A binder to this site on the DUF4188 domain-containing protein has to match two kinds of chemistry at once. The surface is built mostly of helices, with a few strand residues alongside, and it mixes aromatic and aliphatic side chains with polar and charged ones. The former gain from being shielded from water, while the latter need partners to replace the water they lose. Nothing here is measured in a laboratory: both the structures and the effect of each mutation are computed predictions.

Target sequence: MYEVEITNRETVVFVNSIRARSFKGFCWLWWHVPVIIRSVKRHYGAYECIPALVNPLQIVMVSYWLSYRELGEYYQSPFHWRLMDFVKRNPDALGMYFERYAPEKSGKYINGEFGLAKNFRRKL

Starting sequence of the 65-residue minibinder: GVDALERAALRGRPPEDQAIIREFFRREGEDALNYFQQFEAVSRDPDDAIYNFYRFILKRHAAEQ

Folding the sequences together gives this model.
């Protein structure tokens, strides 16, 4: 068991979720799930990405970012234009939430590098 | 409102960027608020939200050329 030293206090943990509310929303969501996951995992500012299936209608993703700068830059990408356009044309098709958190202190880690431990060094 | 958002997005930008921003607001009208709200969700503060929104407008315009 170990802890990490949070040396960058600008890091942000981003939790977002999309829930289908209609058949069109369901089709849109599942068509775009692979693109969503790949786009976050490939972004230089995202050091951890944990996608999860809540149920067949809802995906949640917890992503860890170096700062708000990188997260905001990611939101300027073409995928987010498509999401915004889809929501504009289909305002009831998706339920969504977005929450942002700053870590207060290190977690505890056992037999692996997870979350903050992907970016921050172990405490001595 | 939309008019306040447009003024904030235009502030301090070069004339060529301002032309692109004005065209975006002419095309989208009130829907510009819906786009901006998503940048508020991922930005540290209102100035960063405006900056991210401005960059989005430019990038979308470039992709549409």
């Amino acid at each position: 068991m170990y802890e990490v030293e949070i040396t960058n206090r600008e890091t942000v943990v981003f939790v977002n979720s999309i829930r289908a509310r209609s058949f069109k929303g369901f089709c849109w969501l599942w068509w775009h799930v692979p693109v969503i996951i790949r786009s976050v995992k490939r972004h230089y500012g995202a050091y951890e990405c944990i996608p999860a299936l809540v149920n067949p209608l809802q995906i949640v993703m917890v992503s860890y970012w170096l700062s708000y700068r990188e997260l905001g830059e990611y939101y300027q990408s073409p995928f987010h234009w498509r999401l915004m356009d889809f929501v504009k044309r289909n305002p009831d098709a998706l339920g969504m939430y977005f929450e942002r958190y700053a870590p207060e202190k290190s977690g505890k880690y056992i037999n692996g590098e997870f979350g903050l431990a992907k970016n921050f060094r172990r405490k001595l | 409102g939309v008019d306040a958002l447009e003024r904030a997005a235009l502030r301090g930008r070069p004339p060529e960027d301002q032309a692109i921003i004005r065209e975006f607001f002419r095309r989208e009208g009130e829907d510009a608020l819906n786009y901006f709200q998503q940048f508020e969700a991922v930005s540290r503060d209102p100035d960063d939200a405006i900056y991210n929104f401005y960059r989005f407008i430019l990038k979308r315009h470039a992709a549409e050329q």

The binder meets the target mainly through its helices 3 and 4. Each round mutates the best design so far, called the reference, and is judged against it. The starting design is the first reference.

Round 1 tests F39W in binder helix 3, where the phenylalanine rests against target Y75 and Q76. What F39W does to predicted binding is weaken it greatly. The variant cannot be placed on the target with confidence, perhaps because the larger indole does not fit a space that suits a phenyl ring.

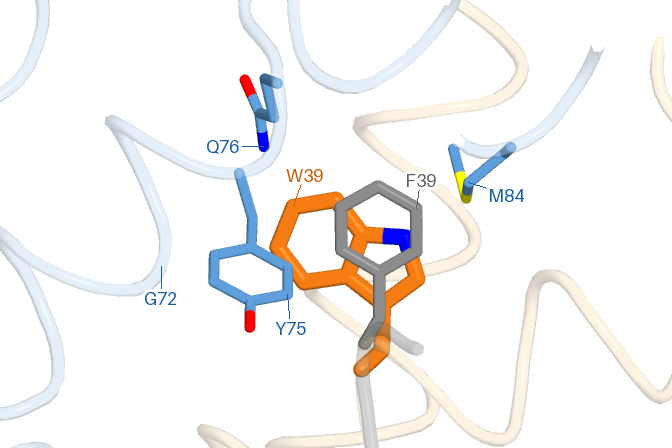
F39W beside target G72, Y75, Q76 and M84, with the old side chain gray, the new one orange and target residues blue, as in all close-ups. Each close-up shows one of several predicted models, with close polar atoms joined by dashes; the text counts only contacts that most of the models share.

Round 2 tests E40L+A63G. Binder E40, in helix 3, hydrogen-bonds to target R100 through its backbone, and A63, in helix 4, touches target W81. Predicted affinity goes down. L40 keeps the backbone bond and binder F56 gains contact with target Q76, but G63 only grazes W81. Losing the methyl group, along with glycine's low helix propensity, could explain the decline, although neither mutation is tested alone.

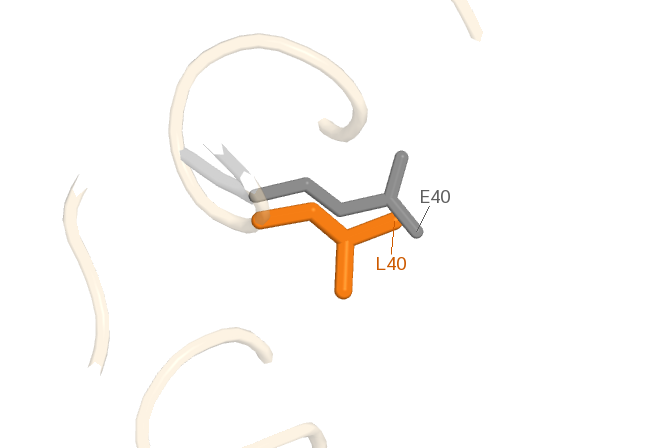
E40L, with no target residue near enough to be drawn.

Round 3 tests K59I+R60F in helix 4. Both original residues lie against target W81; K59 also hydrogen-bonds to target Q76, and R60 forms a salt bridge with target D85. The change hurts modelled binding severely, leaving no reliable complex. Neither new side chain can make those polar bonds, which is a plausible cause.

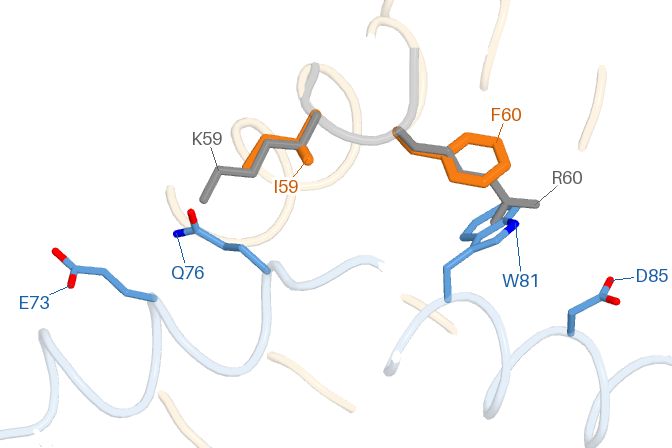
K59I+R60F with target E73, Q76, W81 and D85.

Round 4 tests D31K in helix 3, where the aspartate lies against target K88 and pairs with its charge. The computed verdict is a greatly impaired binder. Its position on the target becomes uncertain, probably because an attraction to K88 has turned into a repulsion.

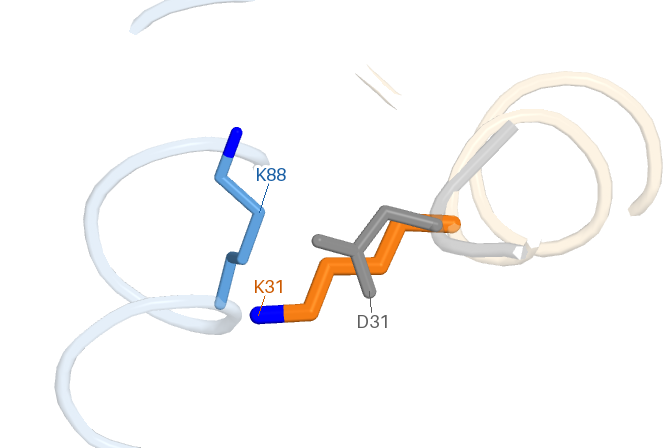
D31K with target K88.

Round 5 tests N52T in helix 4. The asparagine sits against target G72 and hydrogen-bonds to target Q76. The variant shows far poorer predicted binding, with no dependable placement. Threonine is shorter and branches near the backbone, so it may both miss Q76 and crowd the close approach to G72.

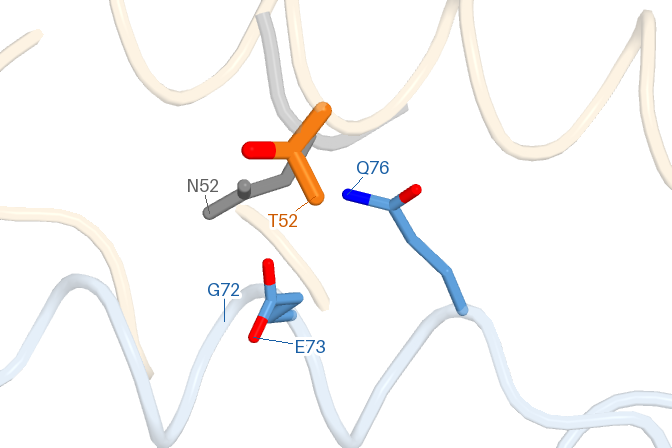
N52T with target G72, E73 and Q76.

Round 6 tests R60M, replacing the arginine that touches target W81 and bridges to target D85. When R60M is introduced, the modelled complex is weaker. M60 still touches W81, but the salt bridge is gone. Binder Y35 also loses its hydrogen bond to D85, and binder F56 its contact with target M84. Nonpolar contact alone apparently does only part of arginine's job.

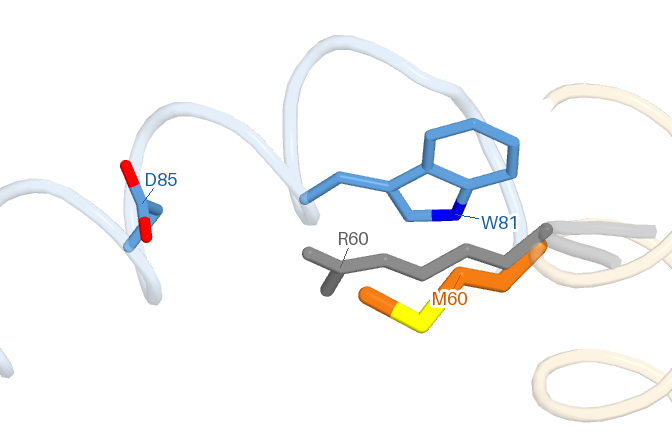
R60M with target W81 and D85.

Round 7 tests N52L+F56V in helix 4. N52 contacts target G72 and Q76, while F56 lies against target W81 and M84. The pair's effect on predicted binding is to weaken it sharply, and no trustworthy arrangement emerges. Leucine cannot make the amide's hydrogen bond and valine covers less surface than a phenyl ring, so either or both may be responsible.

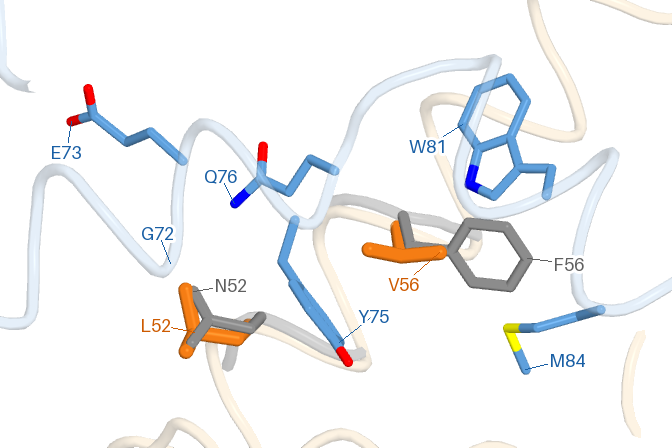
N52L+F56V with target G72, Q76, W81, M84 and their neighbors.

Round 8 tests V42Y in helix 3, where the valine nestles among target F14, L71 and Y75. Predicted affinity falls steeply, and the binder has no well-defined position. This hydrophobic pocket probably lacks room for a large ring tipped with a hydroxyl.

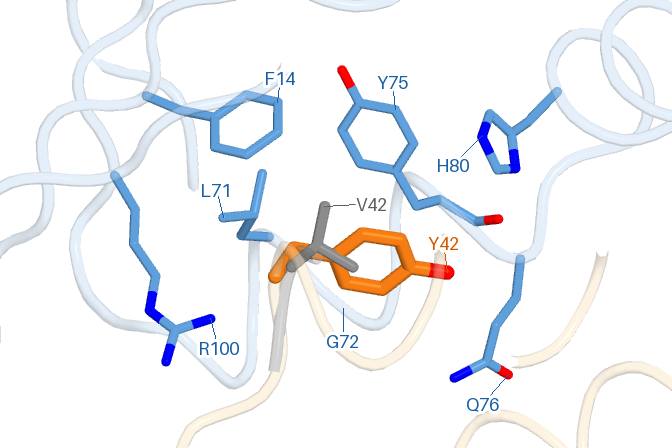
V42Y amid target residues including F14, L71, Y75 and R100.

Round 9 tests A19R in helix 2, at a position with no lasting target contact. The change is about neutral for computed binding and is not kept. R19 makes no lasting contact either, which likely explains why its added size and charge matter so little.

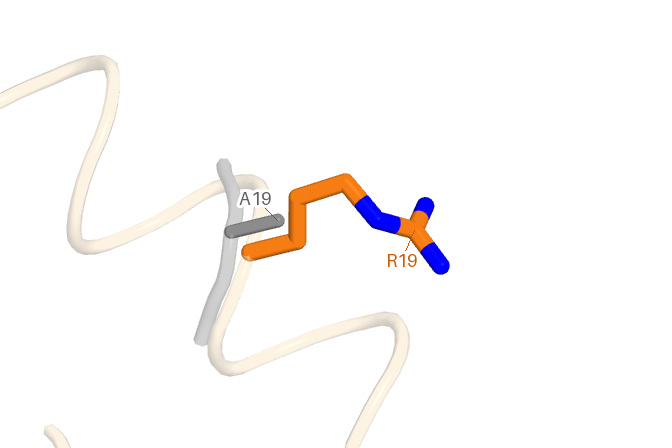
A19R, with no target residue close enough to appear.

Round 10 tests E28Q+R44E. Binder E28, in helix 2, forms a salt bridge with target K88, and R44, in the loop after helix 3, leans on target Y68. The predicted verdict is a severely impaired binder, for which no confident complex is found. Removing a charge partner of K88 is one possible cause, but this round cannot separate it from the charge reversal in the loop.

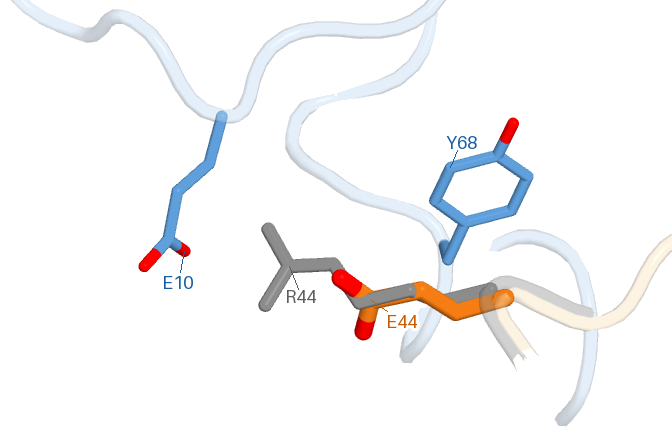
R44E with target E10 and Y68.

Round 11 tests R55M in helix 4, where the arginine lies against target Q76. The variant shows better predicted binding and becomes the reference. M55 keeps the Q76 contact, and binder Y35 now also touches target K88. The arginine has no salt bridge with the target, so shedding its bulky charged tip may lower the cost of closing the interface, though the contacts do not settle the reason.

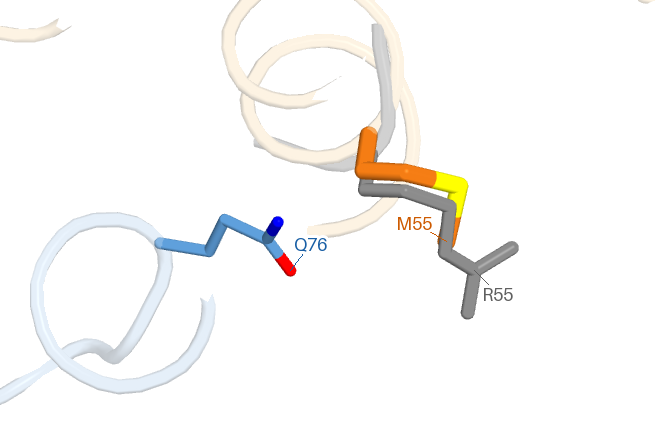
R55M with target Q76.

Round 12 tests R60F alone, at the arginine that contacts target W81 and D85. With R60F in place, the modelled complex is much weaker. F60 touches W81 but cannot pair with D85, and binder Y35 loses its hydrogen bonds to target D85 and K88, as well as its packing against K88. Binder D31 gains a salt bridge to K88 and binder F56 a contact with target Q76, evidently without making up the loss. As in round 6, the R60 salt bridge and the Y35 bond to D85 vanish together, suggesting a linked polar network.

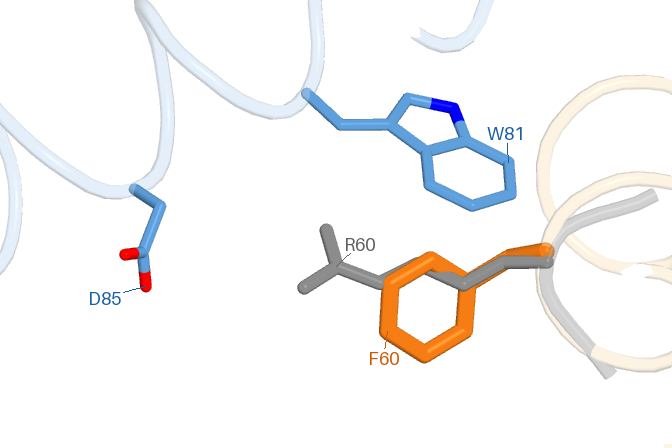
R60F with target W81 and D85.

Round 13 tests D31E+N52T. In the current reference, binder D31 rests against target K88, and binder N52 contacts target G72 and hydrogen-bonds to Q76. What the pair does to computed binding is weaken it greatly, leaving the binder's placement unresolved. N52T alone does similar damage in round 5 and may suffice here, so little can be inferred about D31E.

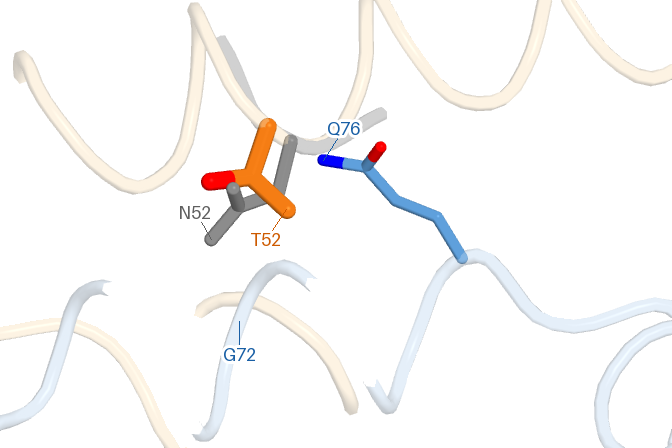
N52T with target G72 and Q76.

Round 14 tests Q38F in helix 3, where the glutamine touches only target M84. Predicted affinity goes up, and Q38F joins R55M in the reference. F38 keeps the M84 contact and reaches the target's helical L83 and V87 and its strand residues M96 and F98. The ring appears to fill a hydrophobic recess that the polar amide leaves largely unused.

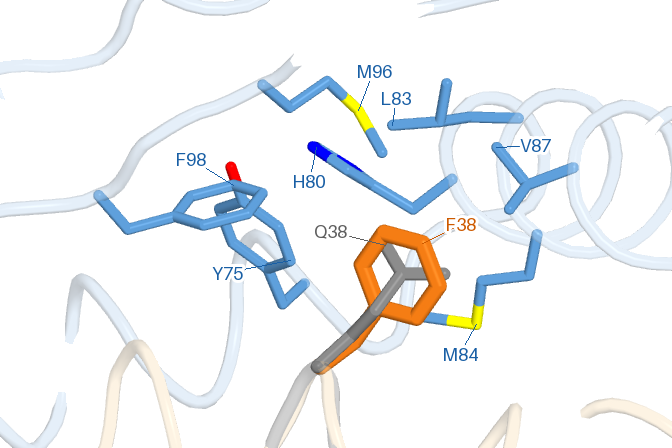
Q38F with target Y75, H80, L83, M84, V87, M96 and F98.

Round 15 tests N34V+R44E. Binder N34, in helix 3, has no persistent target contact, while R44 leans on target Y68. The change helps predicted binding, and both mutations are carried forward. V34 meets target V87 and K88, E44 stays against Y68, and binder F38 adds contacts with target Y75 and H80. Valine plausibly extends the hydrophobic patch one helical turn from F38, but the gain cannot be assigned to either mutation. Since R44E is tolerated here, E28Q becomes the likelier culprit in round 10, although the reference differs.

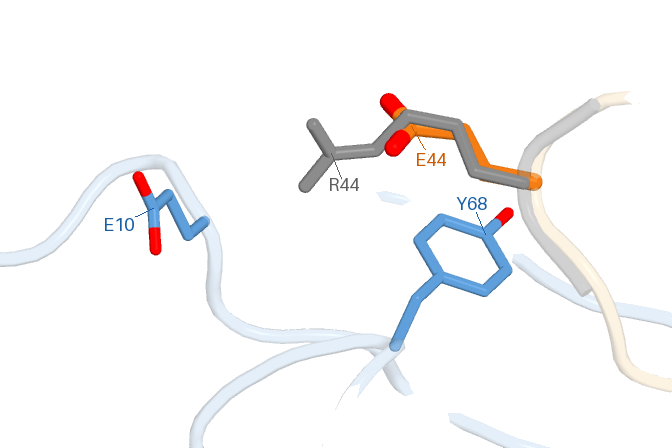
R44E beside target E10 and Y68.

Round 16 tests M55Q, replacing the methionine that lies against target Q76. The computed verdict is a roughly equivalent binder, and the reference keeps M55. Q55 touches Q76 as well. Because a polar, uncharged residue serves about equally, the gain in round 11 more likely reflects the removal of arginine than a need for hydrophobicity.

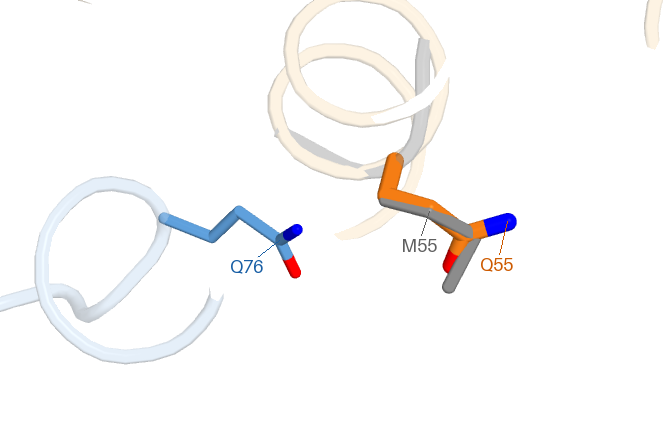
M55Q with target Q76.

Round 17 tests R60K, again at the arginine that lies on target W81 and pairs with target D85. The variant shows poorer predicted binding and is not kept. K60 retains the W81 contact but makes no salt bridge, despite its positive charge. Engaging D85 seems to require the longer reach and forked hydrogen-bonding group of arginine.

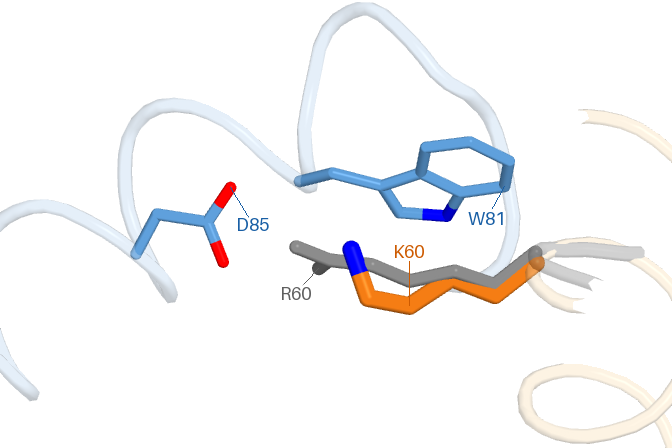
R60K with target W81 and D85.

The best design overall is the reference established in round 15, which carries N34V+Q38F+R44E+R55M. Its predicted binding is far better than that of the starting design, and its interface is modelled with confidence.

Final sequence: GVDALERAALRGRPPEDQAIIREFFRREGEDALVYFQFFEAVSEDPDDAIYNFYMFILKRHAAEQ

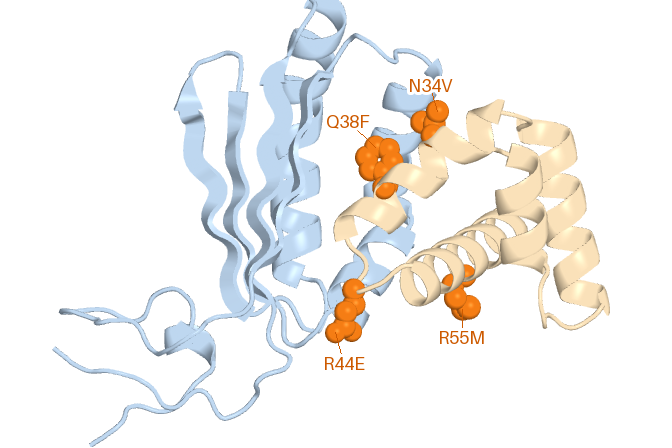
The whole final complex, with the target pale blue, the binder pale orange and the side chains that differ from the start as orange spheres.

The predictions favor a binder whose helix 3 presents hydrophobic side chains sized to their pockets. Phenylalanine at position 38 suits the recess lined by target L83, M84, V87, M96 and F98, and the best design has valine at 34 beside it, against target V87 and K88. Binder F39 and V42 appear to fit already, and enlarging them to tryptophan and tyrosine, respectively, is strongly disfavored. On helix 4, F56 and A63 cover target W81; smaller residues there fare poorly, though only paired mutations test this.

Around that core, the predictions favor specific polar partners. Binder position 60 calls for arginine, which engages target D85 together with binder Y35, and methionine, phenylalanine and lysine all fall short. Position 52 favors asparagine for target G72 and Q76, with binder K59 supplying another bond to Q76. Near target K88, acidic residues at binder 28 and 31 are best retained and lysine at 31 avoided. Binder residues 40, 41 and 43 hold target R100 through their backbone, so the local fold probably matters there. Position 55 does better with uncharged methionine or glutamine than with arginine, while position 44 can accommodate either charge and position 19, off the interface, accepts alanine or arginine alike.